Mutations of a nanobody against an Agathobaculum helix-turn-helix protein

The surface covered by this nanobody (VHH) was a patch of helices and adjoining loops on a helix-turn-helix domain-containing protein from Agathobaculum. The helices offered a mixture of charged, polar and hydrophobic side chains, and the loops included glycines, whose backbone no side chain shields.

Target sequence, possibly one domain of the protein: MKTIKKYREARGIKQVDLAAQFGVAQPTVVKWESEGGYPPSRVMPDLAAFLGCTIDDLYADEPEKEVS

Starting nanobody: QLQLVESGGGLVQAGGSMRLSCAASGTERIAAMGWHRQAPGKQRELVAKIIMALKTYDDSVKGRFTISRDNTKNTVYLQMNSLKVEDTAVYYCAAEGYKGTPKTYWGQGTQVTVSS

This is the structural model for those sequences.
């Protein structure tokens, strides 16, 4: 989910600090931020709150193919 | 909208201490709070930021400054110890709201002057 990186950088949060917040290793955060990567569904509410956005905001950046 | 009111600035001798306070009021949820400073002729720079339990500091103030937040009062504090002449600046409280695009609200600023 590239949106995780977007909101993390907008807040000035380092990957290591995000990892510490959720009790994971930094490479796990790198995977969450990668194309086609996703955190576990159970962390999504807290992740959105920590980044200061909504769960919908985290899903919104991955554009579906434009149909028009 | 948010309104931010700083207090606690003033004149202090080098090596001294000072505590800044900033109270936020309004209807918007607060995602992050922090302190920036602007010295004469320089750009505004981040000093410290707090997001939930995460605290971040500019390298120039680490070990000397401590940020804290009282969520029951929507108030952020900056404890400044071992002050140096180069810490002289206008200090601005900042708050970031929840949104897809973060918005930053600023206080009016409080002057901190460190004399040698």
């Amino acid at each position: 989910m590239k949106t995780i990186k977007k909101y993390r950088e907008a807040r000035g949060i380092k990957q290591v600090d995000l990892a510490a917040q959720f009790g994971v290793a930094q490479p796990t955060v790198v995977k969450w931020e990668s194309e086609g990567g996703y955190p576990p569904s159970r962390v999504m509410p807290d992740l959105a709150a920590f980044l200061g956005c909504t769960i919908d905001d985290l899903y919104a950046d991955e554009p579906e193919k434009e149909v028009s | 909208q948010l309104q931010l009111v700083e207090s606690g600035g003033g004149l202090v001798q080098a090596g001294g201490s000072m505590r800044l306070s900033c109270a936020a009021s309004g209807t918007e949820r607060i995602a992050a709070m922090g302190w920036h400073r602007q010295a004469p002729g320089k750009q505004r720079e981040l000093v410290a930021k707090i997001i939930m339990a995460l605290k971040t500091y500019d390298d120039s103030v680490k070990g000397r400054f401590t940020i804290s937040r009282d969520n029951t009062k929507n108030t952020v504090y900056l404890q400044m110890n071992s002050l140096k002449v180069e810490d002289t600046a206008v200090y601005y409280c900042a708050a970031e709201g929840y949104k897809g695009t973060p918005k930053t609200y600023w206080g009016q600023g409080t002057q901190v002057t460190v004399s040698s």

Residues are numbered sequentially along each chain, not by an antibody scheme. Nothing was assayed: every structure was predicted, and every verdict came from a computed score of the interface. Each design was made from the incumbent, the best design up to that point, and compared with it. The first incumbent was the starting nanobody, which the model could not place reliably on the target.

1. P102V replaced a CDR3 proline that had no assignable contacts, since the starting pose was uncertain. The design was inferior by the score, and the start remained the incumbent. The valine variant could not be placed reliably either, leaving no structural explanation for the decline.

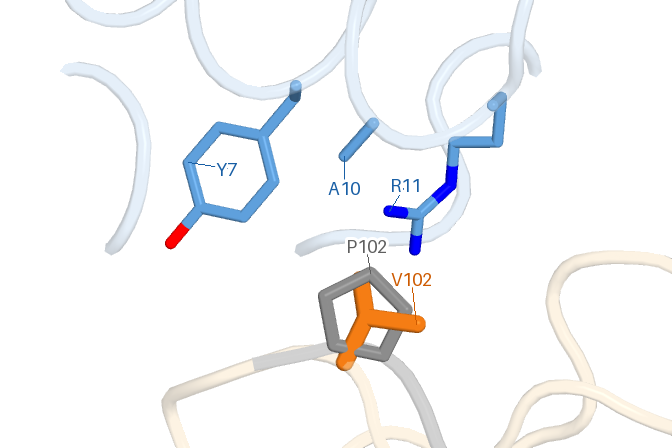
P102V near target Y7, A10 and R11, with the old side chain in gray, the new one in orange and the target's residues in blue. Only one of the repeated predictions is pictured each time, with dashes for its possible hydrogen bonds; only those that persist from model to model count as bonds in the text.

2. K99G removed a long, positively charged CDR3 side chain, likewise without known partners. By the model, this design was more likely to bind, and it became the incumbent. A defined pose emerged, with a backbone-to-backbone hydrogen bond between binder G99 and target G52. Glycine is small and can adopt conformations that other residues resist, which may have let CDR3 settle against this target loop.

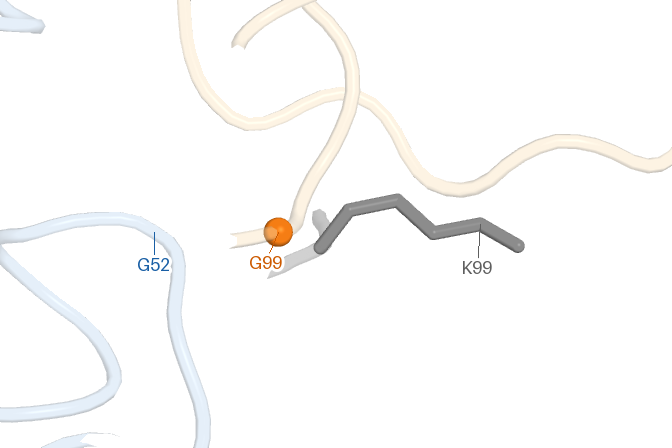
K99G beside target G52.

3. G99Y put an aromatic ring on the residue whose backbone bonded to target G52. The result was expected to be a weaker binder, so glycine stayed. Y99 preserved the hydrogen bond but added no contact. The interaction here apparently belonged to the main chain, and a side chain may have brought only crowding or strain.

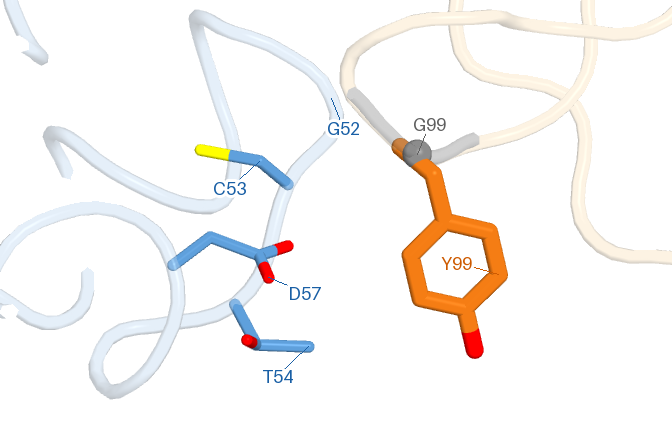
G99Y with target G52, C53, T54 and D57.

4. G97T changed another CDR3 glycine, one whose backbone made a hydrogen bond to target R11. The two designs were about level by the score, and the incumbent was retained. T97 made the same backbone bond, suggesting that this position had room for a small branched side chain but nothing for it to grip.

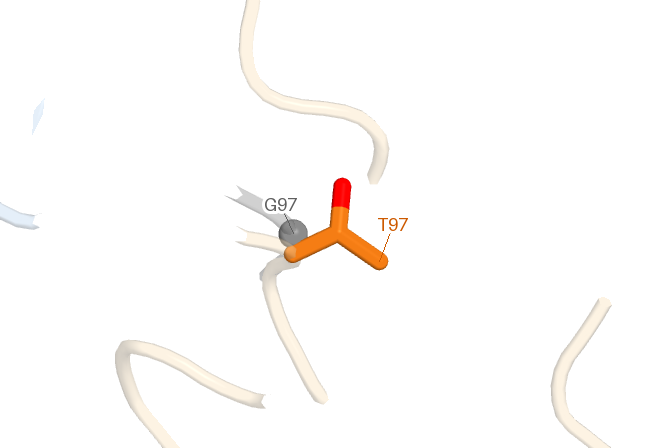
G97T, with no target residue near enough to be drawn.

5. G100I/P102V altered two CDR3 residues: G100 had only grazed target Y7, while P102 had rested against target R11. This design was expected to be a far stronger binder, and both mutations were carried forward. I100 lay against target K6, Y7 and A10, V102 maintained the contact with R11, and A31 in CDR1 now met that arginine too. The isoleucine's hydrophobic cover of the helix was a plausible source of the gain. However, G100I was not tested alone, and P102V had been tested only in the unsettled starting design, so the credit belonged to the pair.

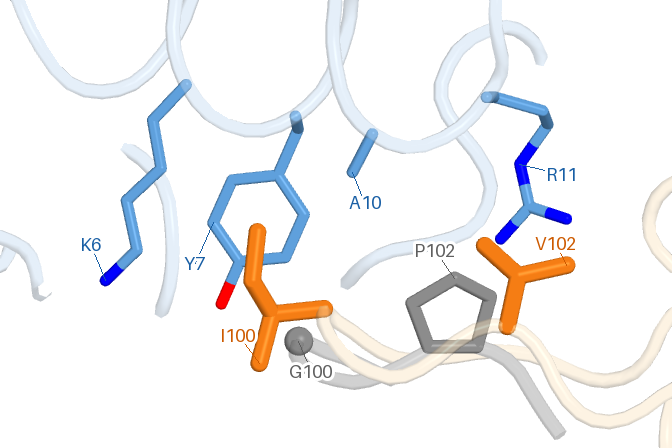
G100I/P102V alongside target K6, Y7, A10 and R11.

6. L54Y/G99N combined changes in two loops. In CDR2, L54 had touched target D17 and F50, and in CDR3 the G99 backbone had bonded to target R11 and G52. The model judged the design far less likely to bind, and it was set aside. Y54 kept the leucine's partners, reached target I13 and hydrogen-bonded to D17, but N99 held no lasting contact. Binder I51 also left target F50, and binder A31 shifted from target R11 to G52. The lost backbone bonds and packing may have outweighed the tyrosine's additions, although the two mutations could not be judged separately.

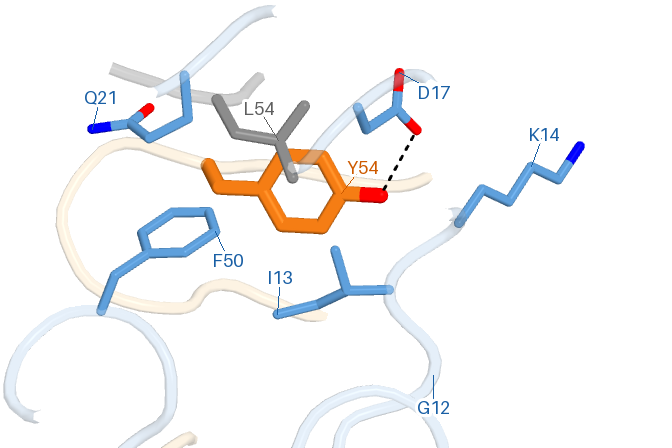
L54Y among target G12, I13, K14, D17, Q21 and F50.

7. Y98D exchanged the CDR3 tyrosine lying over target G52 and C53 for a short acidic residue. By the score, the design was far inferior. D98 touched only G52, and a new hydrogen bond from binder R29 to the backbone of target A49 did not compensate. A flat ring probably suited this loop better than a carboxylate, which covers less surface and is costly to remove from water.

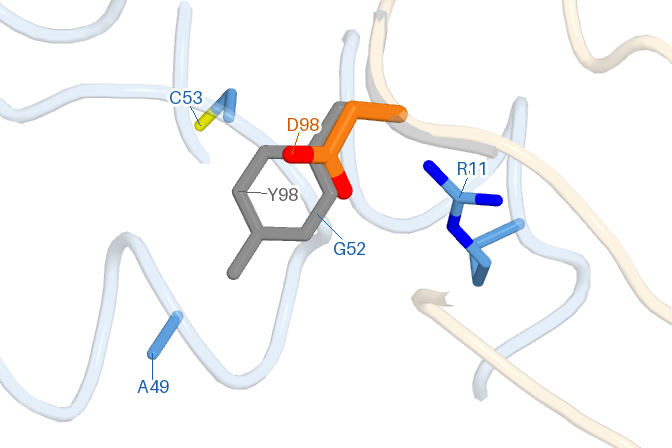
Y98D with target R11, A49, G52 and C53.

8. L54F substituted an aromatic residue for the leucine that leaned on target D17 and F50. A weaker binder was predicted, and leucine was kept. F54 had the same partners, and binder M52 gained a contact with target A49, so the contacts did not account for the decline. The rigid ring may simply have fitted less comfortably.

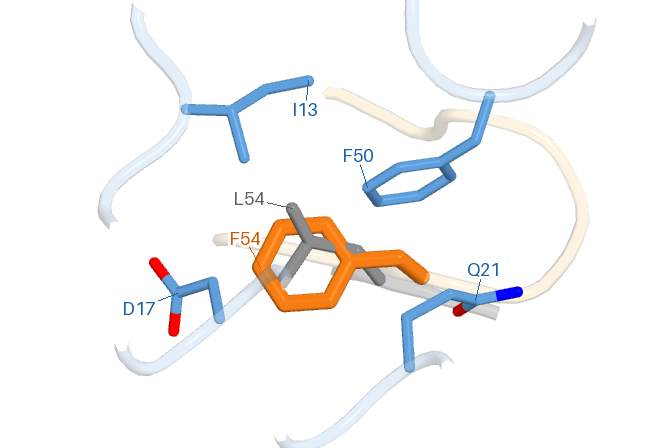
L54F near target I13, D17, Q21 and F50.

9. I51V shortened a CDR2 side chain that nestled among target R11, I13 and F50. The design was less likely to bind, by the model. V51 reached only F50, and binder A31 lost its contact with target R11. Valine is just one carbon smaller than isoleucine, but that extra reach seemed necessary to bridge all three target residues.

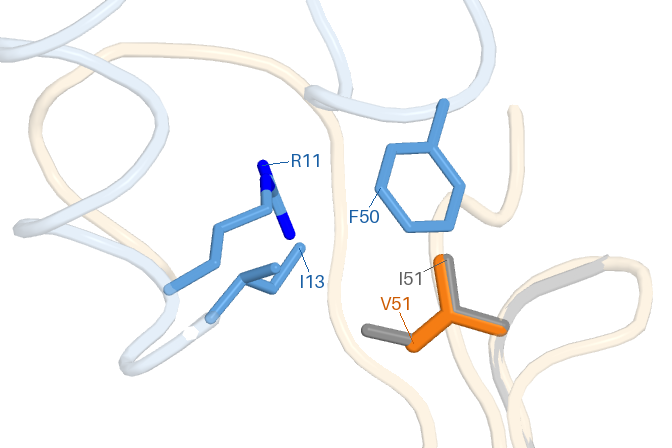
I51V facing target R11, I13 and F50.

10. A53F enlarged a CDR2 alanine whose backbone was hydrogen-bonded to target Q21. It proved inferior by the score and was dropped. F53 pressed against Q21 without the hydrogen bond, and binder G99 lost its backbone bond to target R11. The ring may have shifted the nanobody enough to disturb both loops, trading well-aligned polar bonds for packing on a polar side chain.

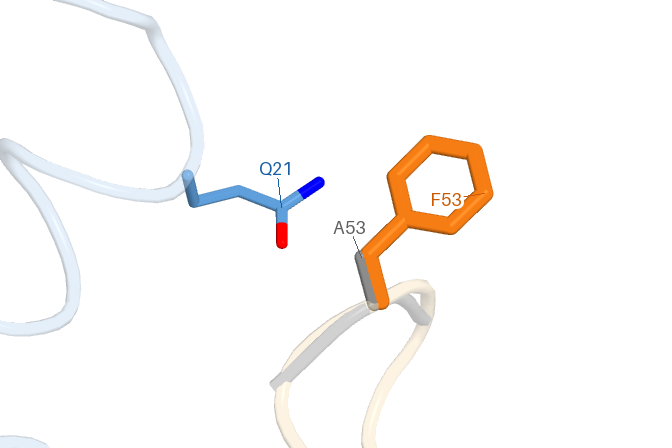
A53F next to target Q21.

11. K49R swapped one basic residue for another in CDR2, where the lysine had donated a hydrogen bond to the backbone of target R11. This design was expected to be a stronger binder and took over as the incumbent. R49 bonded to the same backbone, while binder M52 gained a contact with target D46. Arginine's longer reach and flat guanidinium group may have improved the bond's geometry and allowed CDR2 to sit more snugly.

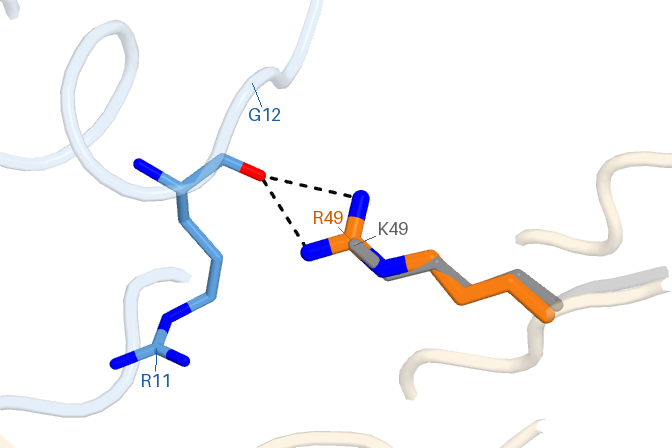
K49R beside target R11 and G12.

12. I100W placed the largest side chain where isoleucine had spanned target K6, Y7 and A10. By the model, binding became less likely, and isoleucine stayed. W100 contacted Y7 alone. The broad indole presumably could not follow the helix surface as closely, so the larger residue engaged less of it.

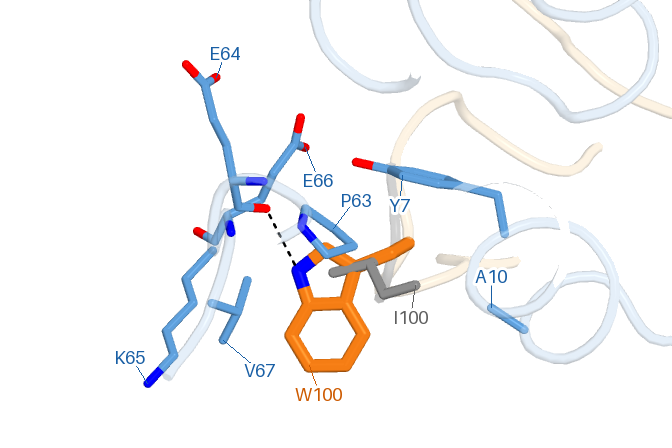
I100W with target Y7, A10 and the stretch from P63 to V67.

13. L54H/I100N made two aliphatic positions polar. L54 had met target D17 and F50, and I100 had covered target K6, Y7 and A10. The design was expected to be a far weaker binder. The model no longer found a dependable pose, so no new contacts could be assigned. Losing hydrophobic packing in both loops at once was a likely cause, though each mutation's share was unknown.

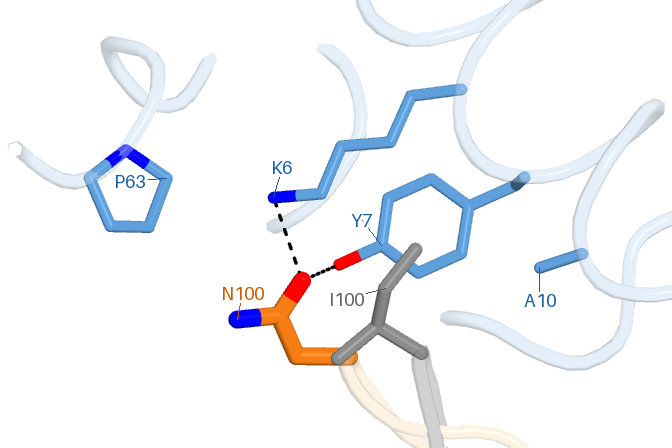
I100N near target K6, Y7, A10 and P63.

14. E96Q neutralized the CDR3 glutamate that formed a salt bridge with target R11. The score ranked this design as inferior to the incumbent. Q96 scarcely reached the arginine, and the contacts of binder A31 with target R11 and binder M52 with target D46 disappeared. Because glutamine is nearly the same size as glutamate, the comparison pointed to the negative charge as the useful feature.

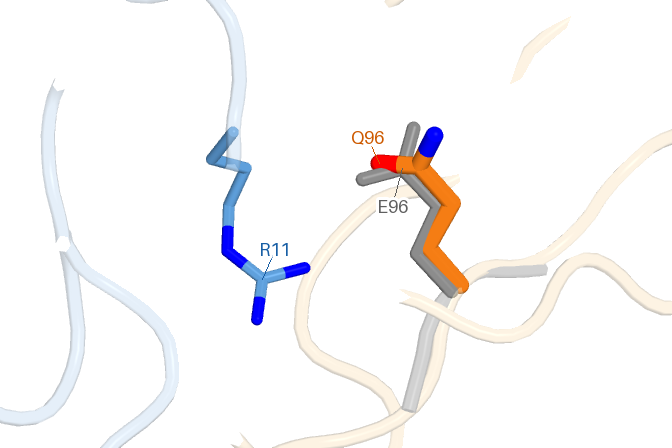
E96Q opposite target R11.

15. E96P replaced the same salt-bridging partner of target R11 with proline. The design was far less likely to bind, by the model, and glutamate was retained. No reliable arrangement of the complex remained. Proline removes the charge, as glutamine did, but also restricts the backbone and lacks an amide hydrogen, so distortion at the base of CDR3 could explain the larger penalty.

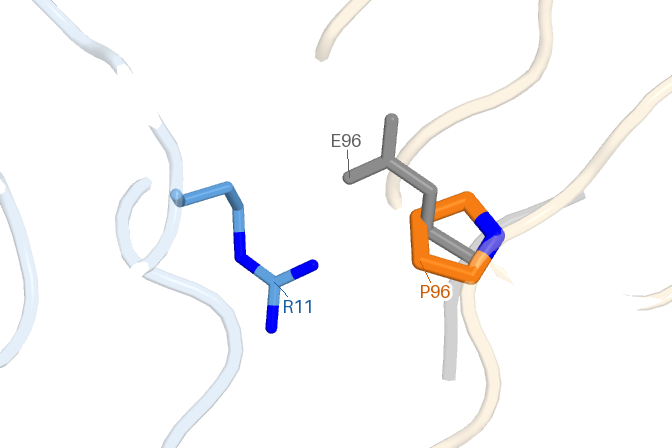
E96P laid onto the earlier design's pose, with target R11.

16. R49K/I100Y restored lysine where arginine had bonded to the backbone of target R11, and put tyrosine where isoleucine had contacted target K6, Y7 and A10. The pair was far inferior by the score. Both new residues kept those partners, and only the contact of binder M52 with target D46 was lost. Reversing the favorable mutation of design 11 probably contributed, and the ring may have fitted less well, but the contacts alone did not explain so large a drop.

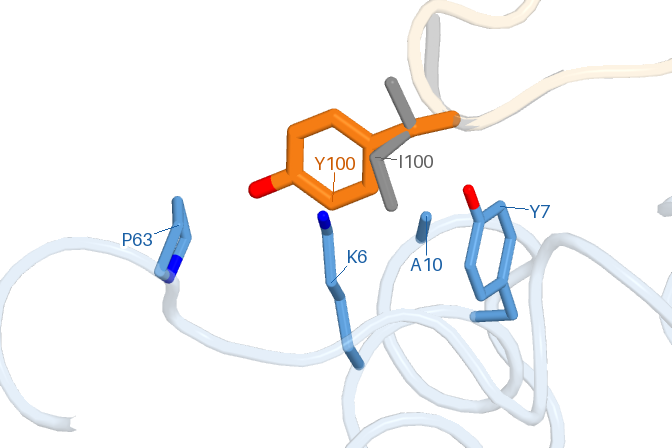
I100Y alongside target K6, Y7, A10 and P63.

17. I100L moved the branch point of the side chain lying on target K6, Y7 and A10. By the model, the design was about as likely to bind as the incumbent, which stayed in place. L100 held K6 and Y7 but gave up A10. A medium-sized aliphatic residue thus seemed to matter more than its exact branching or the A10 contact.

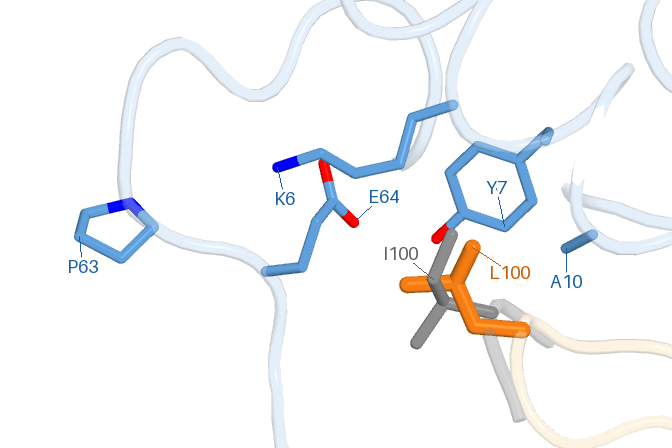
I100L with target K6, Y7, A10, P63 and E64.

The best design overall was design 11, which carried K49R/K99G/G100I/P102V relative to the start. It had a confidently modelled interface and was expected to be a far stronger binder than the starting nanobody.

Its sequence: QLQLVESGGGLVQAGGSMRLSCAASGTERIAAMGWHRQAPGKQRELVARIIMALKTYDDSVKGRFTISRDNTKNTVYLQMNSLKVEDTAVYYCAAEGYGITVKTYWGQGTQVTVSS

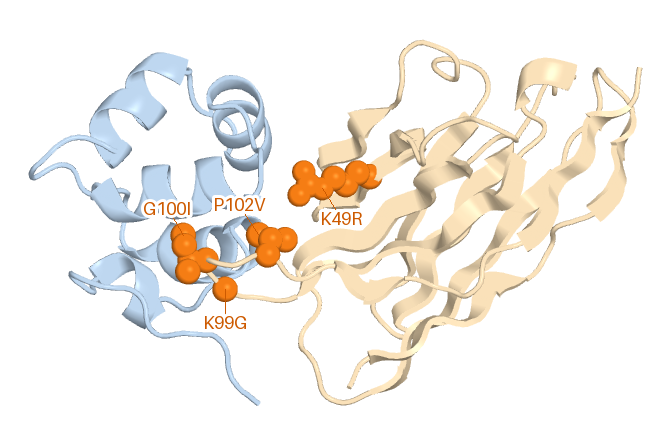
The whole final complex, with the target in pale blue, the binder in pale orange and the side chains that differ from the start as orange spheres.

Taken together, the predictions favored a binder that surrounded target R11. Binder E96 supplied the opposite charge, the backbones of G97 and G99 supplied hydrogen bonds, and A31, I51 and V102 packed around the arginine. At binder position 49, arginine was preferred to lysine for bonding to the target backbone.

Around that center, the model favored hydrophobic side chains of moderate size: isoleucine at binder position 51 across target R11, I13 and F50, leucine at 54 against target D17 and F50, and isoleucine or leucine at 100 on the helix bearing target K6 and Y7. Binder M52, never varied, added contacts with target D46 and F50. The target loop at G52 and C53 was best served by tyrosine at binder position 98 and glycine at 99, while alanine at binder position 53 preserved a backbone bond to target Q21.

The predictions argued against removing the charge at binder position 96, especially with proline, shortening I51, replacing Y98 with aspartate, or making positions 54 and 100 polar together. They also disfavored the aromatic residues tried at binder positions 53, 54, 99 and 100, where close fit and intact backbone hydrogen bonds appeared to count for more than bulk.